# Reshaping a helical minibinder against a Clostridioides DUF2187 protein

The starting design was an 88-residue minibinder that laid its first and third helices against the strands and one loop of a DUF2187 domain-containing protein from Clostridioides. All structures and binding outcomes here were computed, not measured.

Target sequence: MKEIYKIGDVVDYNYIKGNSVKAIIKKIEEEGVLIEILICNKKSEKILQEDRIVSYKEITPVKKSI

Starting binder: SEEELRNSRALNIFTGDVLARRMRRRIRRSKSKKKKKYFKRLLKRLKRLLKRYERLVERGEDVDDAEDELFDIQDAVIDALYNPANAD

A model of the two together, with the target as the first chain:
């Protein structure tokens, strides 16, 4: 499954059925990928980083806008 | 757009879930009974407000008030986790 992804790609991380968040691929491994999600809300001055190692089944490509 | 709203709300929920996990870990590592009690109160409030927000989003109902409350508790949790005054 890694052949369609590259480091720096923005993907949809399907962390809950019907819900996905945007993530950036940081590392590609045979069994999965390391992704980064930026965590924030509009009231916080702090932007936090959440890194996760996830399986290829949990991510999907983002459709590119033209 | 509807897609941007859906993505924003999904991120709000994800943020809440991550903060709850980080707070639980912080509680487990805390050596101070007083700080543990304070962190547990914040965590309980975060979980309650997050669950309410999730239900409103799922049902397609108005989230404005619940979102404000969620953001307030998330900010309090972030401060508790990352304010140097709270280090053990």
């Amino acid at each position: 499954m890694k052949e369609i992804y590259k480091i720096g790609d923005v993907v949809d991380y399907n962390y809950i059925k019907g819900n996905s968040v945007k993530a950036i691929i940081k590392k590609i491994e045979e069994e999965g990928v390391l992704i980064e999600i930026l965590i924030c809300n509009k009231k916080s001055e702090k932007i936090l980083q959440e890194d996760r190692i996830v399986s290829y089944k949990e991510i999907t490509p983002v459709k590119k806008s033209i | 757009s509807e897609e941007e709203l859906r993505n924003s709300r999904a991120l709000n929920i994800f943020t809440g879930d991550v903060l709850a996990r980080r707070m639980r870990r912080r509680i487990r590592r805390s050596k101070s009974k007083k700080k543990k009690k304070y962190f547990k109160r914040l965590l309980k409030r975060l979980k309650r407000l997050l669950k309410r927000y999730e239900r409103l989003v799922e049902r397609g109902e108005d989230v404005d008030d619940a979102e404000d409350e969620l953001f307030d508790i998330q900010d309090a949790v972030i401060d508790a986790l990352y304010n140097p005054a709270n280090a053990d």

On helix 1, binder Phe14 sat among target Tyr15, Val21, Ile37 and Ile39, while binder Arg21 and Arg22 paired with target Glu50. Helix 3 ran along the target's lysine-rich stretch from Asn41 to Leu48.

## Candidate 1: I78F

The I78F variant was predicted to be beneficial and became the working design. Like the isoleucine, the phenylalanine on helix 3 rested against target Lys46 and Leu48. Its broader face may have covered their aliphatic portions better, outweighing contacts lost elsewhere with target Asn41 and Lys46.

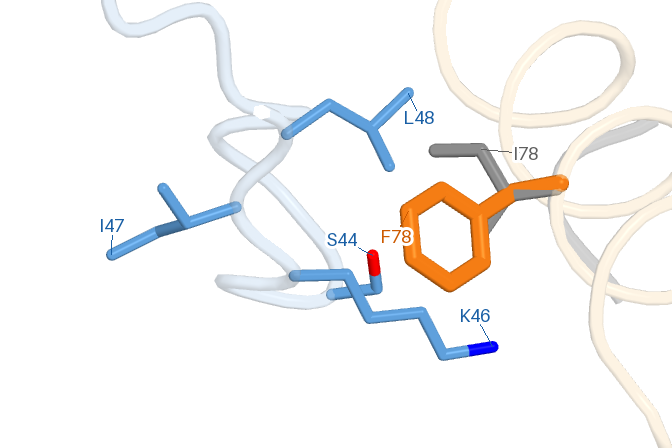
I78F beside target Lys46 and Leu48, with the old side chain gray, the new one orange and target residues blue. In every panel, a dashed line is a polar contact in that particular model; the description keeps to bonds found in a majority of the models.

## Candidate 2: V18I

V18I made predicted binding far worse and was dropped. The helix 1 valine had fitted against target Ile39 and Glu50, whereas with isoleucine the binder could not be placed reliably. Perhaps there was no room for another carbon.

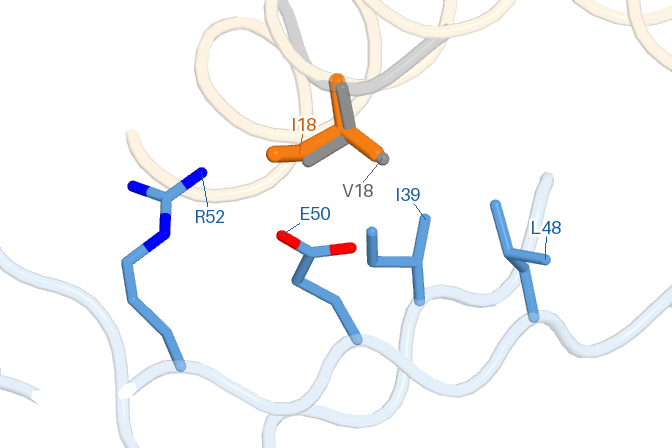
V18I near target Ile39, Leu48 and Glu50.

## Candidate 3: F71H and D75S

Incorporating F71H and D75S on helix 3 was expected to reduce affinity sharply, so neither was kept. Histidine preserved the phenylalanine's contacts with target Asn41, Lys42 and Lys43. Serine, however, gave up the aspartate's hydrogen bond to target Ser44 and salt bridge to target Lys46. Losing an acid beside so many lysines was a plausible cause, though the changes were not separated.

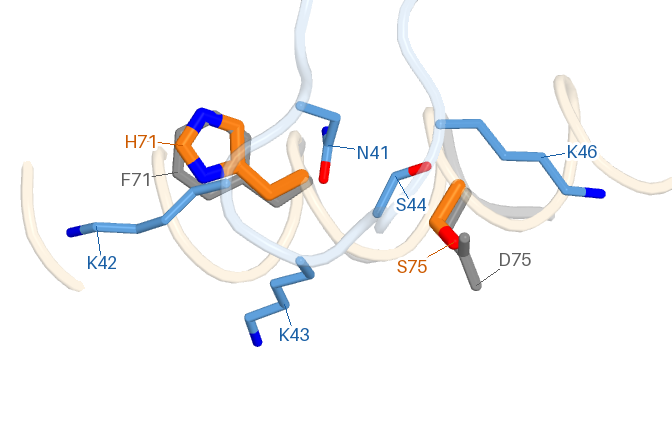
F71H and D75S beside target Asn41, Lys43, Ser44 and Lys46.

## Candidate 4: L11M and F71Q

The variant with L11M and F71Q was computed to be inconsequential and was set aside. On helix 1, methionine settled against target Val21, Ile37 and Ile39, which leucine had only grazed. Glutamine hydrogen-bonded to target Lys42 but let go of target Asn41 and Lys43. Gains and losses may have cancelled.

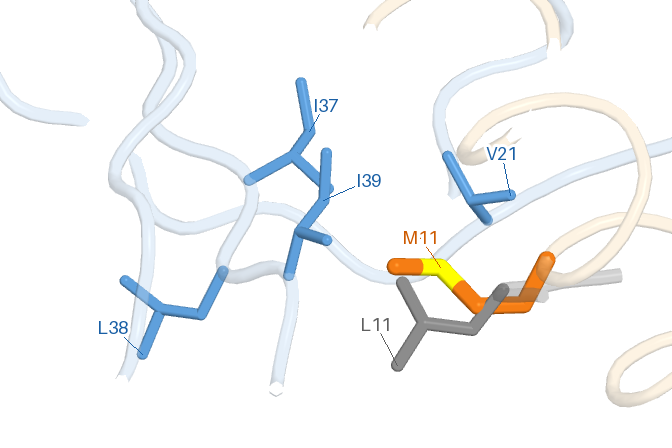
L11M near target Val21, Ile37 and Ile39.

## Candidate 5: A10P

With A10P, the design was predicted to bind far worse, and alanine stayed. It had only brushed target Asn19, Ser20 and Val21, yet the proline variant yielded no dependable arrangement. Proline lacks a backbone amide hydrogen and probably disrupted helix 1.

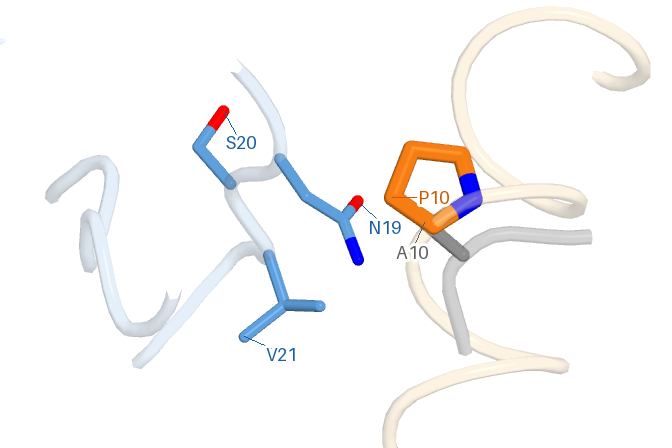
A10P near target Asn19, Ser20 and Val21.

## Candidate 6: L11Q and T15Y

Introducing L11Q and T15Y boosted predicted affinity, and both entered the working design. Binder Thr15 had touched only target Ile39. The tyrosine also reached target Cys40, Asn41 and Leu48 and hydrogen-bonded to the backbone of target Lys46, while binder Gln11 gained firmer contact with target Ile39. A ring tipped with a hydroxyl seemed well suited to this mixed surface, but the credit belonged to the pair.

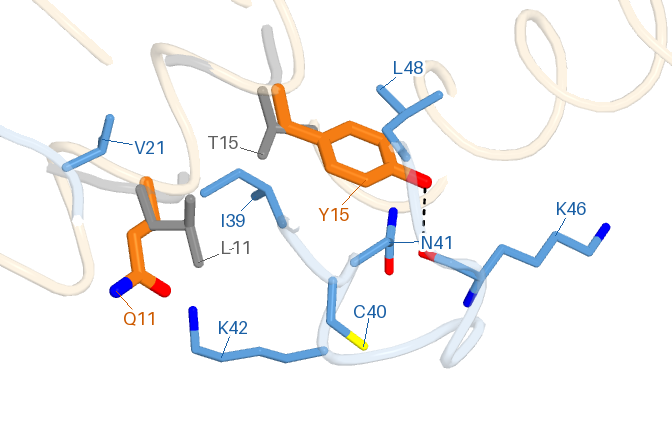
T15Y and L11Q beside target Ile39, Asn41, Lys46 and Leu48.

## Candidate 7: F14L

The prediction for F14L was essentially neutral, so phenylalanine remained. Leucine still lay against target Tyr15, Val21, Ile37 and Ile39, but lost contact with target Glu50 and Arg52 and a backbone hydrogen bond to target Tyr15. Covering the hydrophobic patch apparently mattered more than aromaticity.

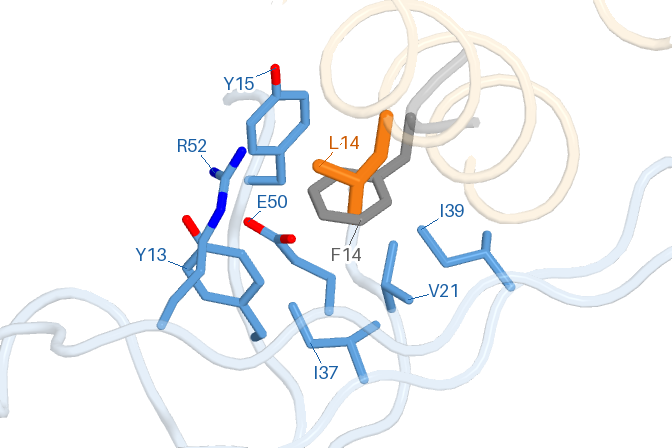
F14L among target Tyr15, Val21, Ile37 and Ile39.

## Candidate 8: F14V

F14V made modelled binding worse and was discarded. Of the phenylalanine's partners, valine retained only target Tyr15 and Ile39. It was probably too short for the patch, missing target Val21 and Ile37, which leucine had still reached.

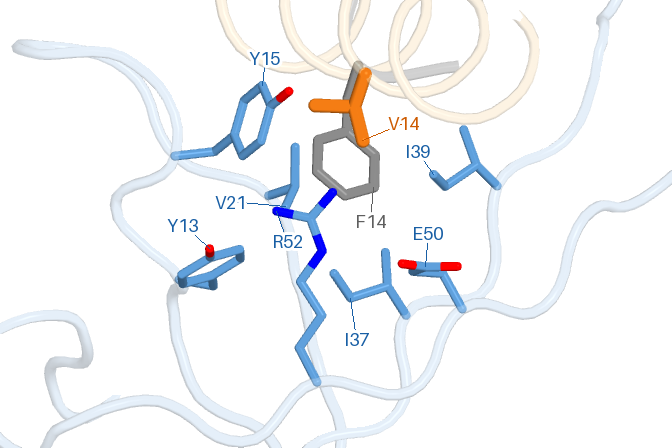
F14V among target Tyr15, Val21, Ile37 and Ile39.

## Candidate 9: R21N and F71M

Incorporating R21N and F71M was not expected to alter affinity, and the working design stood. Asparagine lost the arginine's salt bridge to target Glu50 but also removed a positive charge near target Arg52, possibly an even trade. Methionine reproduced the phenylalanine's contacts with target Asn41, Lys42 and Lys43.

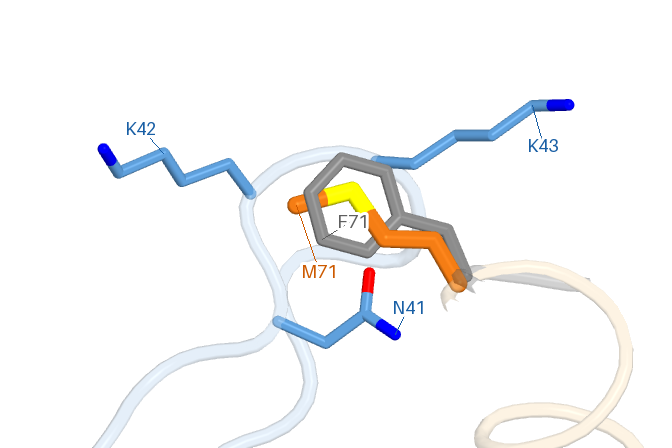
F71M beside target Asn41, Lys42 and Lys43.

## Candidate 10: F14L and D68S

The variant combining F14L and D68S came out about level in the prediction and was not adopted. Leucine again held the hydrophobic patch. On helix 3, serine replaced the aspartate's salt bridge to target Lys43 with a hydrogen bond, suggesting that this charge was dispensable.

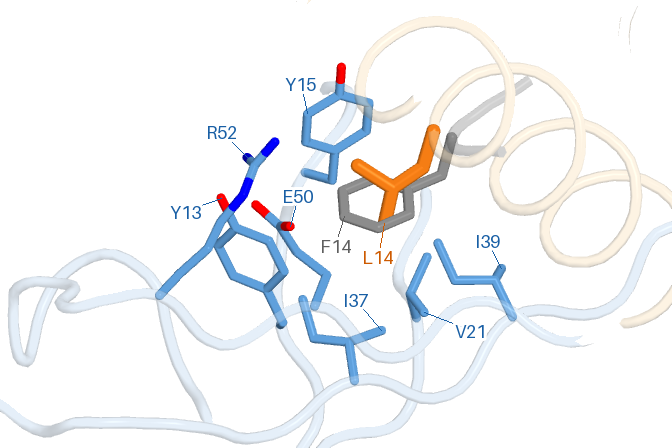
F14L near target Tyr15, Ile37, Glu50 and Arg52.

## Candidate 11: N7E and A10S

N7E and A10S together made predicted binding better and were carried forward. Early in helix 1, binder Asn7 had scarcely reached target Lys22, and the longer, negatively charged glutamate formed a salt bridge with it. Binder Ser10 kept the alanine's contact with target Asn19 and added a backbone hydrogen bond to target Tyr15. Either could have helped, as could a new hydrogen bond from binder Gln11 to target Lys42.

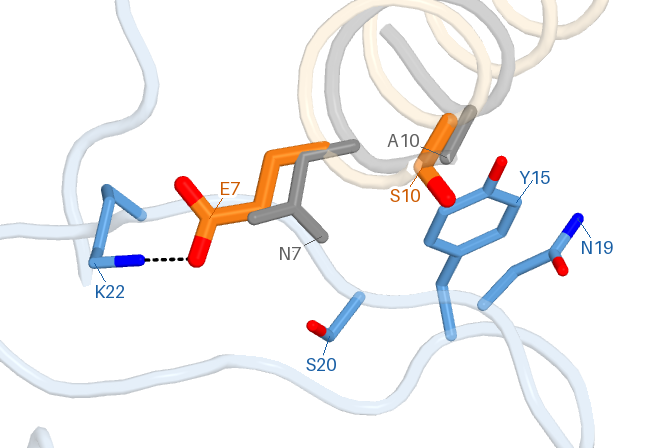
A10S and N7E beside target Tyr15, Asn19 and Lys22.

## Candidate 12: Q11L and F71L

Adding Q11L and F71L reduced predicted affinity, and both were rejected. Binder Leu11 kept contact with target Ile39 and gained target Val21, but could not make the glutamine's hydrogen bond to target Lys42. Binder Asn12 lost its bond to that lysine too. Binder Leu71 preserved the phenylalanine's contacts, making position 11 the likelier source of the decline.

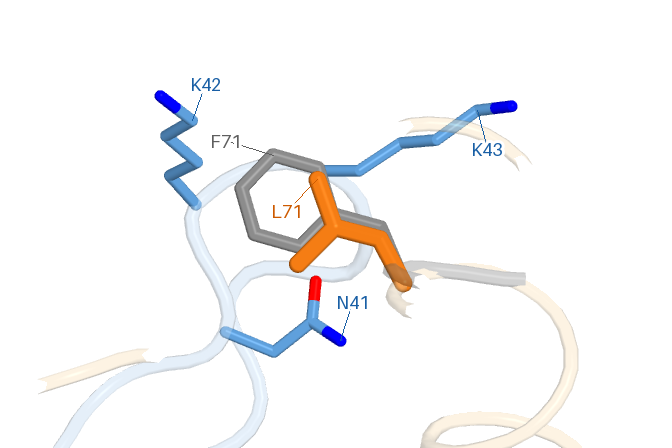
F71L beside target Asn41, Lys42 and Lys43.

## Candidate 13: F71W

The F71W variant was predicted to be inconsequential and was passed over. Tryptophan met target Asn41, Lys42 and Lys43 just as phenylalanine had, and its larger ring system found no new partner.

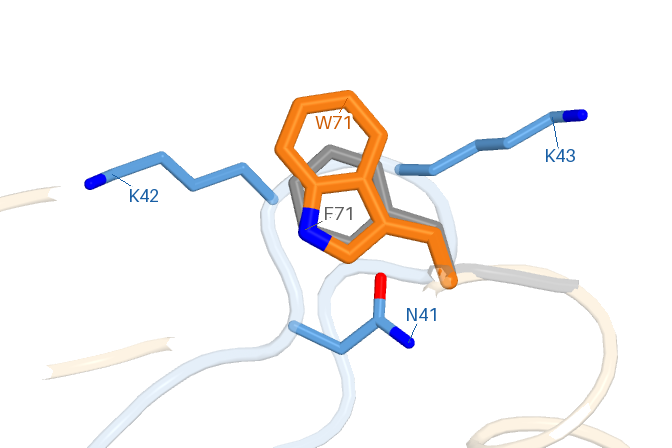
F71W beside target Asn41, Lys42 and Lys43.

## Candidate 14: F14L and L19Y

F14L with L19Y made computed binding far worse, so the working design was unchanged. Binder Leu14 covered the central patch as before. Binder Tyr19 touched target Leu48, as its predecessor had, but binder Phe78 lost hold of that residue. Since F14L had been tolerated in an earlier background, crowding by the tyrosine was a reasonable but unproven explanation.

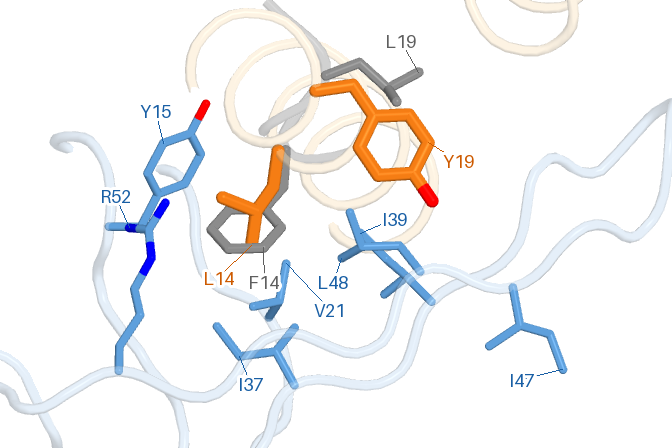
F14L and L19Y near target Val21, Ile37, Ile39 and Leu48.

## Candidate 15: D17N and D72N

Incorporating D17N and D72N left expected affinity about the same, and neither was retained. Binder residue 17 only skimmed target Tyr15 and Ile16 in either form. Binder Asn72 hydrogen-bonded to target Lys43 in place of a salt bridge, so a neutral polar partner again seemed sufficient.

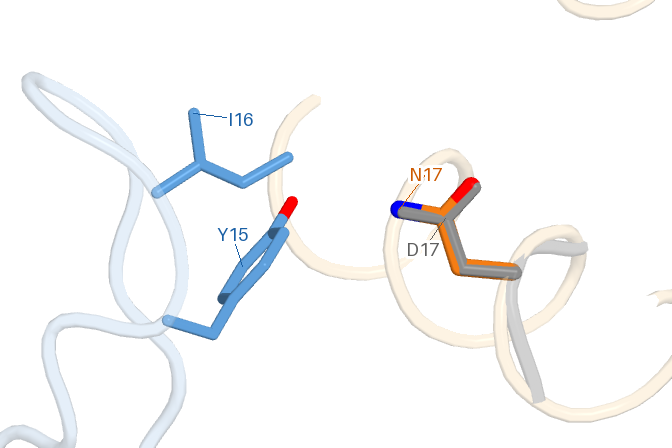
D17N near target Tyr15 and Ile16.

## Candidate 16: F71L

On its own, F71L was predicted to be neutral and was not taken up. Leucine maintained the contacts with target Asn41, Lys42 and Lys43. This pointed to Q11L as the liability in candidate 12. However, binder Gln11 and Asn12 lost their hydrogen bonds to target Lys42 here as well, so those bonds alone could not explain that decline.

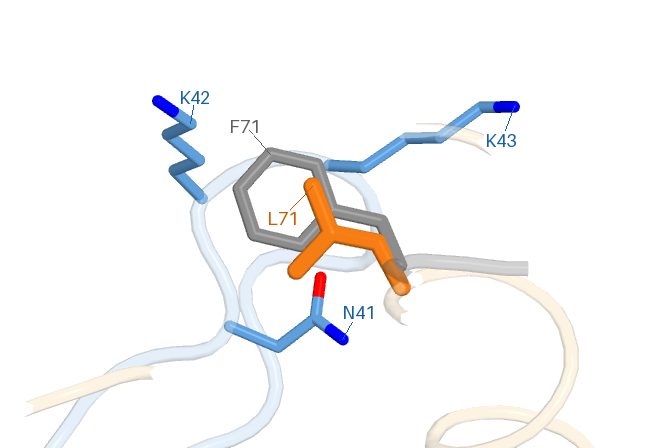
F71L next to target Asn41, Lys42 and Lys43.

## Candidate 17: D17P and R22F

With D17P and R22F, the design was predicted to bind far worse, and both were dropped. Phenylalanine leaned on target Leu48 but forfeited the arginine's salt bridge to target Glu50 and hydrogen bond to the backbone of target Gln49. Proline made no lasting contact and may have distorted helix 1. Either change could have been responsible.

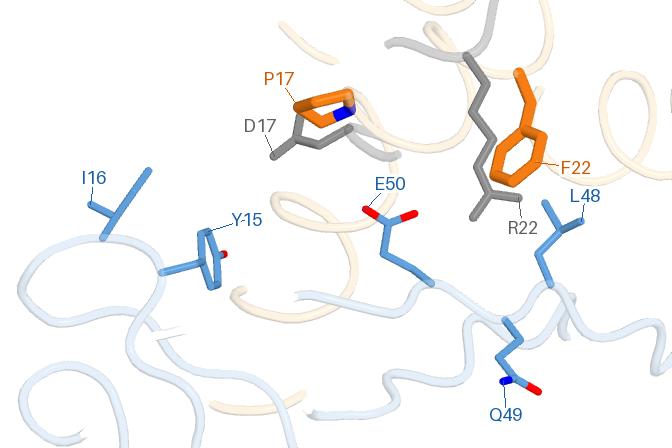
R22F and D17P near target Tyr15, Leu48, Gln49 and Glu50.

## The final design and what the target wants

The best design was candidate 11, which carried N7E, A10S, L11Q, T15Y and I78F. It was predicted to bind far better than the start, with a confidently modelled interface.

Final binder: SEEELRESRSQNIFYGDVLARRMRRRIRRSKSKKKKKYFKRLLKRLKRLLKRYERLVERGEDVDDAEDELFDIQDAVFDALYNPANAD

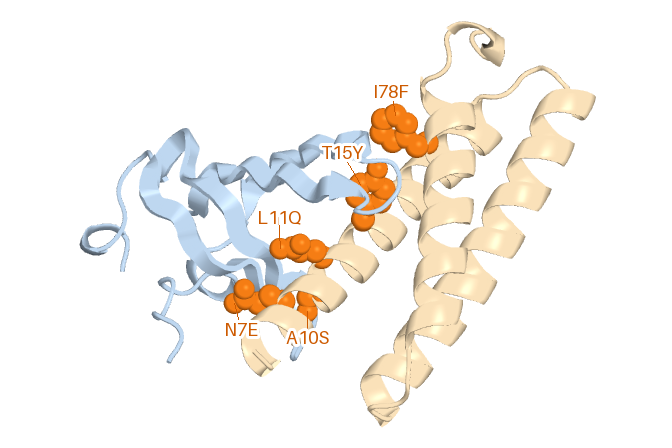
The final complex, with the target pale blue, the binder pale orange and side chains that differ from the start as orange spheres.

The predictions favored a hydrophobic center on helix 1, with phenylalanine or leucine at binder position 14 spanning target Tyr15, Val21, Ile37 and Ile39. Beside it, binder Tyr15, Val18, Leu19 and Phe78 gathered around target Leu48. Glutamine appeared preferable to leucine at binder position 11.

Around that center, the favored design matched charges: binder Glu7 with target Lys22, binder Arg22 with target Glu50, and binder Asp75 with target Lys46. Like the small, polar binder Ser10, these were tested only in paired changes. Binder position 71 accepted several large nonpolar side chains, and positions 68 and 72 each tolerated a neutral hydrogen-bonding one.

The predictions argued against proline within helix 1, valine at binder position 14 and isoleucine at 18. Less certainly, they also disfavored tyrosine at 19 and removing the charge at 22 or 75.